# Redesigning a helical minibinder against a bacterial histidine kinase

The target is a histidine kinase from Bacteroidota, possibly a single domain of it.

Target sequence: MMREGLNSVPEGFKILLAEDNPINQRIAVLSLKRLGASCDIAGNGNEALIKYIENRYNLIFMDMQMPVLDGVGAAIEIREFEKNNRIEKPVWIVAVTANSFSNDREECFEAGMNDFINKPFSEFDLKRVIEKCLHSNS

Starting binder, 78 residues: QSPLEAAEERAADAMDMKAQLTILKIESVIREKGASKANIERFRKIKAELIADGGKADYATYKRIYDLLMEVLRAVQQ

Every structure and binding effect described here comes from computation; none was measured in the lab.

## 1. Asp13Gln

Is Asp13Gln a favourable change for binding the target? No, it is predicted to be unfavourable, and by a wide margin. In the parent, Asp13 sits on the binder's first helix, where it forms a salt bridge with the target's Lys33 and also rests against the target's Leu30. Gln is polar but uncharged, so it cannot replace that salt bridge, which probably accounts for at least part of the loss. The mutant has no reliably predicted pose, so its own contacts are unknown. The parent stays as it was.

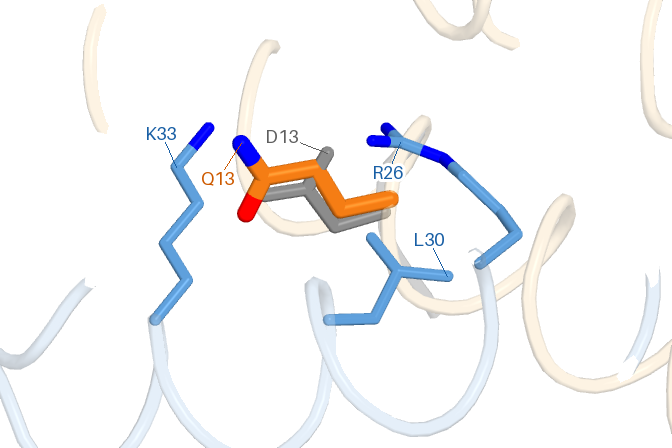
Asp13Gln laid onto the parent's pose, with the old side chain in gray, the new one in orange and the target's Arg26, Leu30 and Lys33 in blue. These views use one predicted model apiece and draw its polar contacts as dashes; only those that persist from model to model count as bonds in the text.

## 2. Glu27Lys/Ile51His

Would the Glu27Lys/Ile51His mutant be a gain or a loss for binding? Seemingly a loss, and a large one in the prediction. Glu27, on the binder's first helix, has no steady contact with the target. Ile51, on the second helix, packs against the target's Pro22 and Ile23. His is more polar than Ile and probably suits that greasy spot less well, but the two mutations were made together, so neither can be blamed alone. The model doesn't settle on a trustworthy placement for the mutant, and the parent is kept.

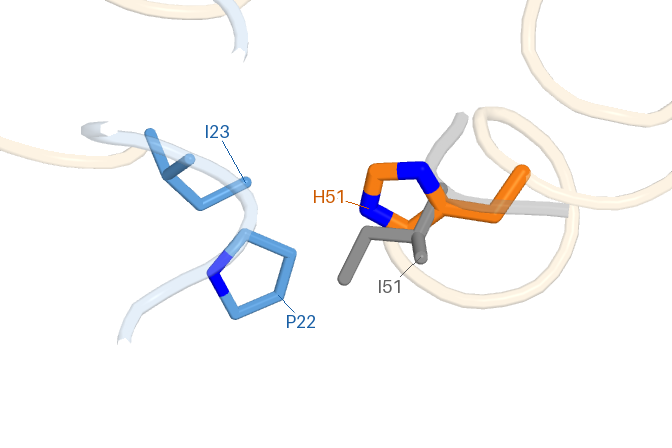
Ile51His laid onto the parent's pose, with the target's Pro22 and Ile23.

## 3. Leu24Arg

How does Leu24Arg alter binding? Impaired binding is predicted, and severely so. Leu24 lies on the binder's first helix and touches three target residues at once: Ile23, Ile27 and Pro120. All three are nonpolar, so a likely reason for the drop is that Arg brings a positive charge into a spot that had been purely hydrophobic. Where the Arg would end up is uncertain, because the predicted complex is not dependable. The parent is unchanged.

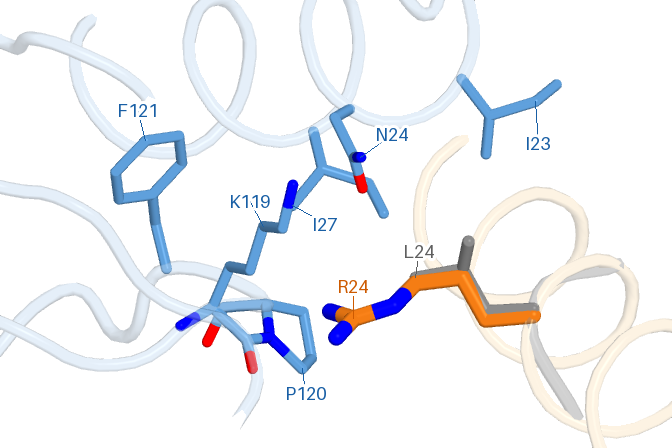
Leu24Arg laid onto the parent's pose, with the target's Ile23, Asn24, Ile27, Lys119, Pro120 and Phe121.

## 4. Glu9Arg

Is Glu9Arg a good change for binding? No, the prediction is strongly unfavourable. Glu9, near the start of the binder's first helix, makes a salt bridge with the target's Lys33. Arg reverses the charge, so an attraction to Lys33 would be expected to become a repulsion. The prediction gives no dependable pose to show how the mutant would respond. The parent carries on without this mutation.

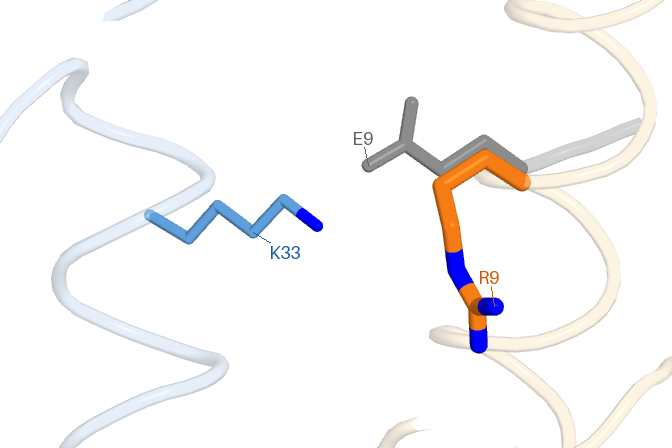
Glu9Arg laid onto the parent's pose, with the target's Lys33.

## 5. Ile51Tyr

Is Ile51Tyr a gain or a loss? Seemingly a loss: binding is predicted to be plainly worse. The new Tyr on the binder's second helix keeps the old contacts with the target's Pro22 and Ile23, and adds one with the target's Arg26. Elsewhere, though, the binder's Gln20 loses its contact with Ile23, and its Leu21 loses its contact with Ile27. Tyr is much bulkier than Ile, and making room for it may be what disturbs those neighbours. The parent keeps Ile51.

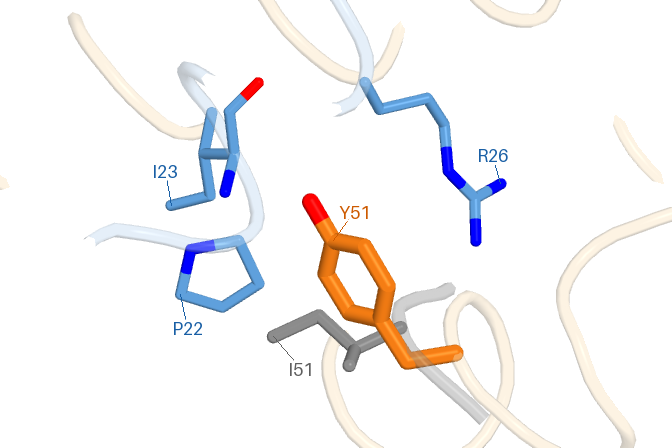
Ile51Tyr, with the target's Pro22, Ile23 and Arg26.

## 6. Asp53Ser

What does Asp53Ser do to binding? Improved binding is predicted, by a clear step. Asp53 is on the binder's second helix and has no steady contact with the target, and neither does the Ser that replaces it. The mutation removes a negative charge, but nothing in the contacts explains why that should help. Asp53Ser is carried forward, and the mutant becomes the new parent.

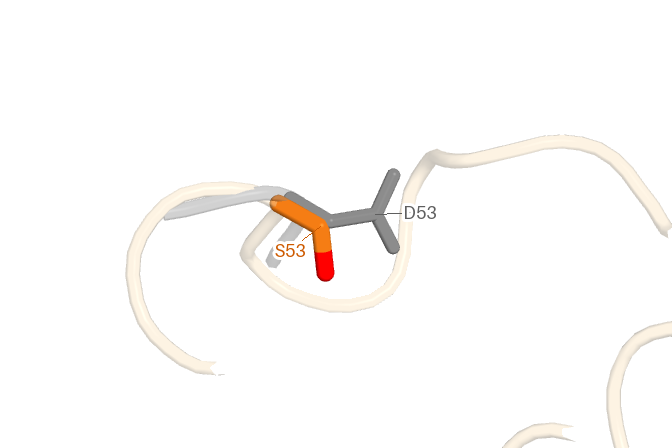
Asp53Ser, with no target residue close enough to be drawn.

## 7. Asp16Ser/Met17Val

Is the pair Asp16Ser/Met17Val favourable? No, it is predicted to be highly unfavourable. Both residues are on the binder's first helix. In the parent, Asp16 forms a salt bridge with the target's Arg26 and leans on Leu30, while Met17 packs against the target's Ile27 and Leu30. Ser has no charge to offer Arg26, and Val is shorter than Met, so either change could plausibly weaken the contact. The pair doesn't separate them, and the mutant's pose is too uncertain to help. The parent stays.

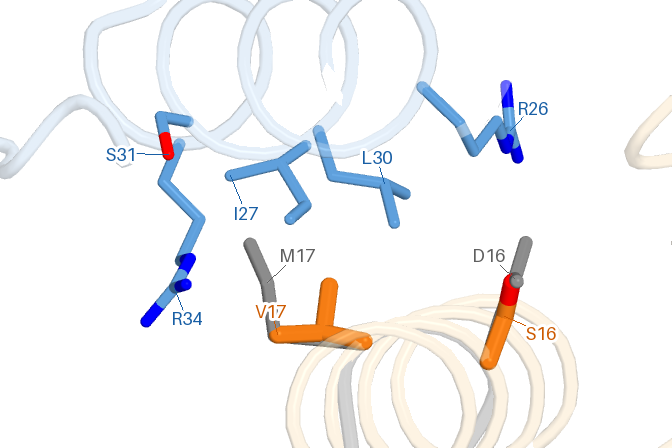
Asp16Ser and Met17Val laid onto the parent's pose, with the target's Arg26, Ile27, Leu30, Ser31 and Arg34.

## 8. Asp16Glu/Gly55Trp

Does Asp16Glu/Gly55Trp come out as a gain or a loss? Seemingly a heavy loss, according to the prediction. Glu16 preserves both the salt bridge with the target's Arg26 and the contact with Leu30. Trp55, in a binder loop where Gly had only grazed Arg26, now packs against that same target residue. Meanwhile, the binder's Lys47 loses its contact with Ile23, and Ile51 loses both Pro22 and Ile23. The large Trp may be pushing the second helix out of place, though the paired mutations leave this unproven. Neither is adopted.

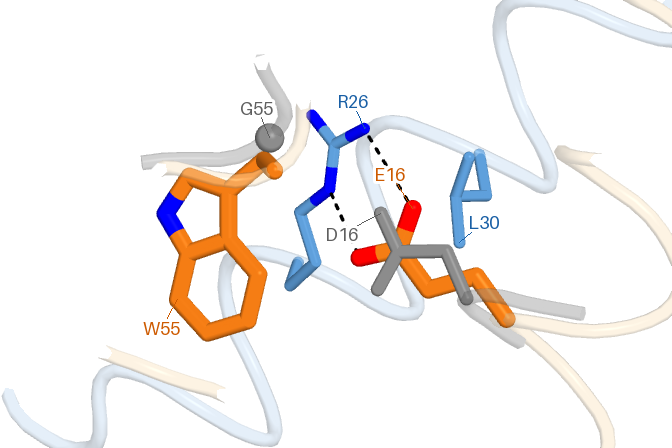
Asp16Glu and Gly55Trp, with the target's Arg26 and Leu30.

## 9. Glu9Thr/Leu21Arg

How does binding respond to Glu9Thr/Leu21Arg? Essentially unchanged binding is predicted. Both positions are on the binder's first helix. Thr9 gives up the salt bridge with the target's Lys33 and has little contact with it. Arg21 still packs on the target's Ile27 but no longer on Pro120; its side chain instead hydrogen-bonds to the backbone of the target's Phe121. The new hydrogen bond may offset the lost salt bridge, but the pair can't confirm that. With no advantage predicted, the parent is retained.

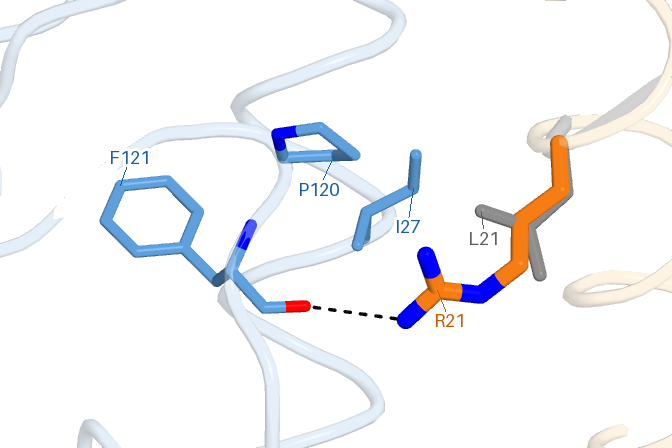
Leu21Arg, with the target's Ile27, Pro120 and Phe121.

## 10. Asp16Glu/Leu50Ile

Is Asp16Glu/Leu50Ile a favourable change? Yes, it is predicted to be a clear improvement. On the binder's first helix, Glu16 does what Asp16 did, keeping the salt bridge with the target's Arg26 and the contact with Leu30. On the second helix, Leu50 had no steady contact with the target, and Ile50 only just reaches Ile23. The binder's Lys47 even loses its contact with Ile23, so the contacts don't account for the gain, and the credit can't be divided. Both mutations join the parent.

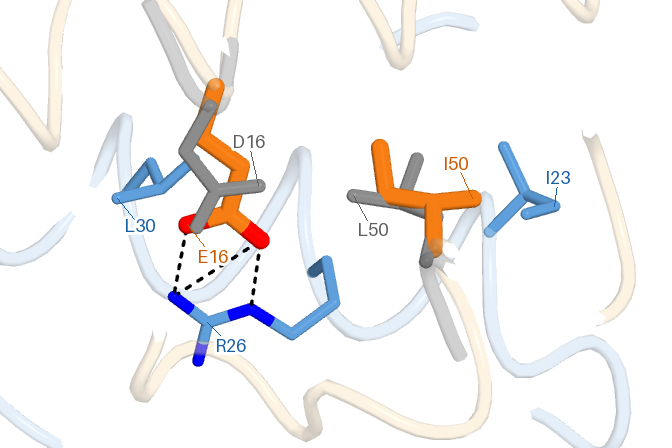
Asp16Glu and Leu50Ile, with the target's Ile23, Arg26 and Leu30.

## 11. Leu24Val/Gly55Ala

Is Leu24Val/Gly55Ala a gain or a loss for binding? Seemingly a loss, and the predicted drop is large. Val24, on the binder's first helix, still packs on the target's Pro120 but no longer on Ile23 or Ile27. Ala55, in the loop, makes the same marginal contact with the target's Arg26 as Gly55 did. Val is shorter than Leu, which probably explains the missing contacts, though the loop mutation may also contribute to the result. The parent keeps Leu24 and Gly55.

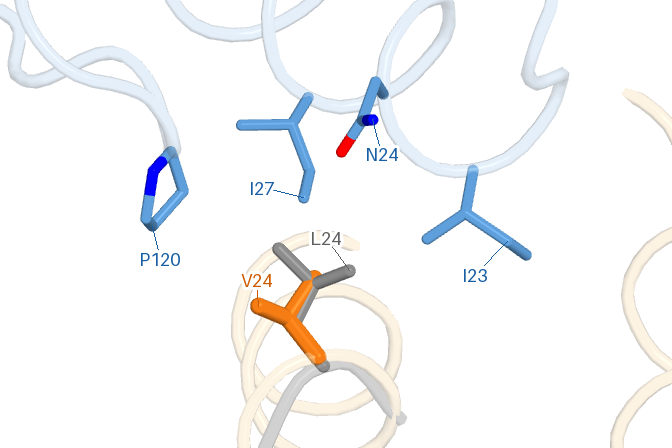
Leu24Val, with the target's Ile23, Asn24, Ile27 and Pro120.

## 12. Leu24Ser

What is the effect of Leu24Ser? Badly impaired binding is predicted. In the parent, Leu24 on the binder's first helix packs against the target's Ile23, Ile27 and Pro120. Ser is both small and polar, so it probably can't fill the same space or offer the same hydrophobic surface. No believable pose emerges for this mutant. Leu24 remains.

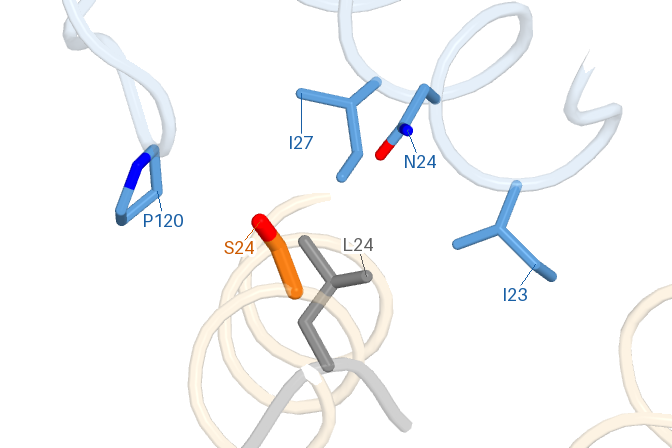
Leu24Ser, with the target's Ile23, Asn24, Ile27 and Pro120.

## 13. Gln20His/Leu21Tyr

Is Gln20His/Leu21Tyr favourable for binding? It is predicted to be neutral, with no real change either way. On the binder's first helix, His20 touches the same target residues as Gln20: Ile23, Arg26 and Ile27. Tyr21 keeps Leu21's contacts with the target's Ile27 and Pro120, and its side chain adds a hydrogen bond to the backbone of Phe121. The binder's Lys47 also gains a contact with Ile23. Why these additions bring no predicted benefit isn't clear from the contacts. The parent doesn't change.

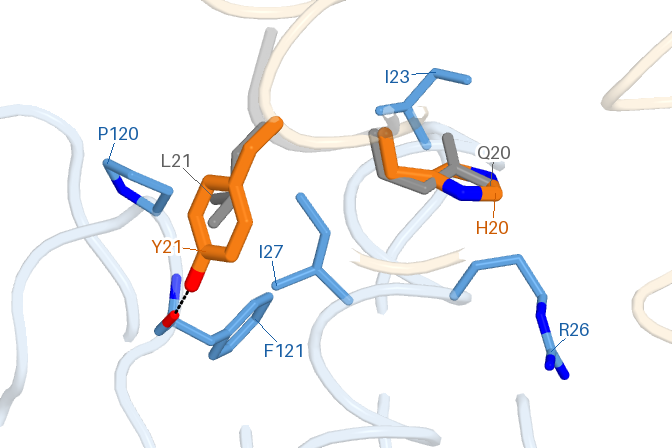
Gln20His and Leu21Tyr, with the target's Ile23, Arg26, Ile27, Pro120 and Phe121.

## 14. Gln20Leu

Does Gln20Leu look like a gain or a loss? Seemingly a gain, with clearly better binding predicted. Leu20, on the binder's first helix, contacts the same target residues as Gln20 did: Ile23, Arg26 and Ile27. What changes is the character of the side chain. Two of those neighbours are Ile, so a nonpolar Leu is probably a better match than a polar Gln. Gln20Leu is carried into the parent.

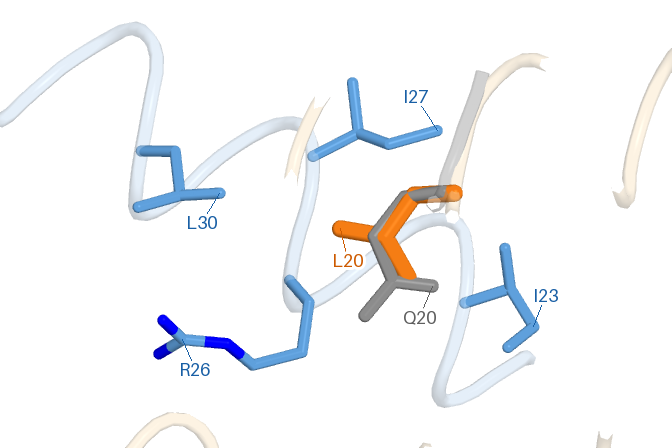
Gln20Leu, with the target's Ile23, Arg26, Ile27 and Leu30.

## 15. Leu20Lys

How does Leu20Lys affect binding? Strongly impaired binding is predicted. The parent's Leu20, on the binder's first helix, packs against the target's Ile23, Arg26 and Ile27. Lys puts a positive charge among the two Ile residues and close to Arg26, which is also positive, so both poor burial and repulsion are plausible causes. The model offers no firm pose for the mutant. The parent keeps Leu20.

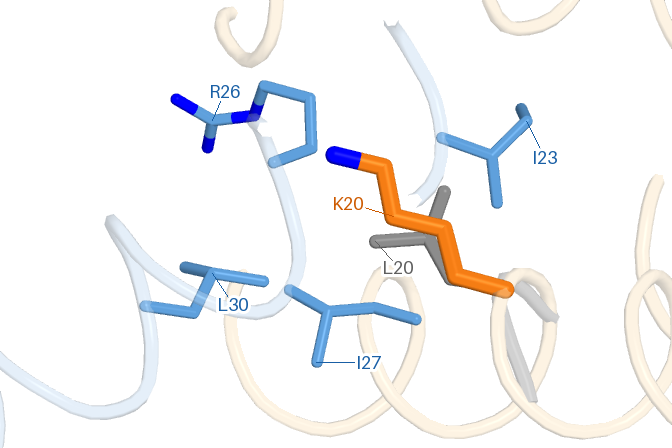
Leu20Lys laid onto the parent's pose, with the target's Ile23, Arg26, Ile27 and Leu30.

## 16. Leu20Asp/Ile50Phe

Is Leu20Asp/Ile50Phe a favourable change? No, the prediction is sharply unfavourable. Asp20 could in principle attract the target's Arg26, but it would also set a charge beside Ile23 and Ile27, which may cost more. On the binder's second helix, Ile50 only grazes Ile23, and Phe is considerably larger. Either mutation might be responsible, and the predicted pose is too unsure to decide. The parent is left as it stands.

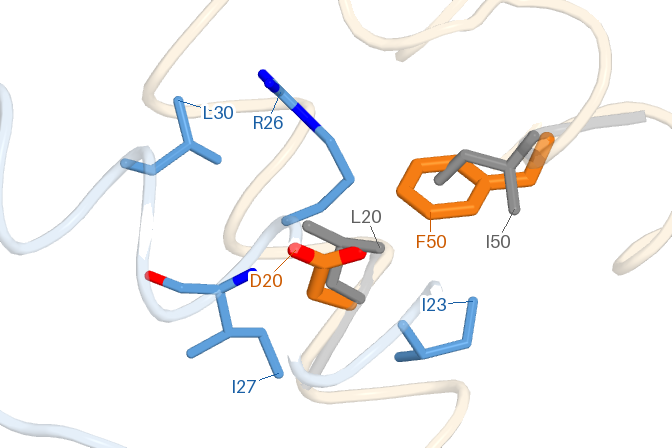
Leu20Asp and Ile50Phe laid onto the parent's pose, with the target's Ile23, Arg26, Ile27 and Leu30.

## The best design

The best design overall is the parent left after the last mutant. It carries Asp16Glu, Gln20Leu, Leu50Ile and Asp53Ser, and its predicted binding is far better than that of the starting binder.

Final sequence: QSPLEAAEERAADAMEMKALLTILKIESVIREKGASKANIERFRKIKAEIIASGGKADYATYKRIYDLLMEVLRAVQQ

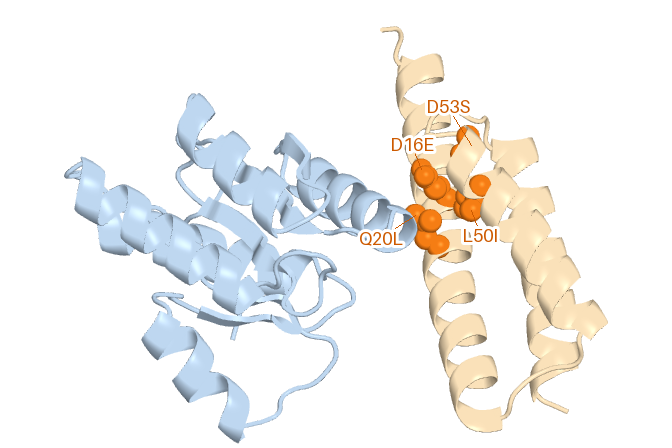
The whole final complex, with the target in pale blue, the binder in pale orange and the side chains that differ from the start as orange spheres.

## What this target wants from a binder

The predictions favor a binder whose first helix carries most of the interface, with the second helix adding support at one end.

The hydrophobic centre needs nonpolar side chains of the right size. Position 24 is the strictest: Leu reaches the target's Ile23, Ile27 and Pro120, while Arg and Ser are predicted to be far worse, as is Val when paired with a loop mutation. At position 20, Leu is favored over Gln. Lys is strongly disfavored there, and so is Asp, although it was tested only alongside Ile50Phe. At position 51, Ile suits the target's Pro22 and Ile23 better than the bulkier Tyr, and His also fared badly as part of a pair. Met17 packs on Ile27 and Leu30, but was never tested alone.

Around that centre, the target's positive residues favor acidic partners. Asp13 pairs with Lys33, and losing its charge is predicted to be very costly. Glu16 pairs with Arg26, and both Asp and Glu can make that salt bridge. Glu9 also pairs with Lys33. Arg is a poor choice there, but Thr was tolerated alongside Leu21Arg, so this salt bridge may not be essential.

Position 21 seems more forgiving: Leu, Arg and Tyr gave similar predictions, though both replacements came with a second mutation. What to avoid is a charge in the hydrophobic centre, a positive charge facing Lys33, and probably a bulky residue at position 51 or in the loop at position 55. Finally, Asp53Ser is a reminder that a mutation away from the interface can improve the prediction for reasons the contacts don't reveal.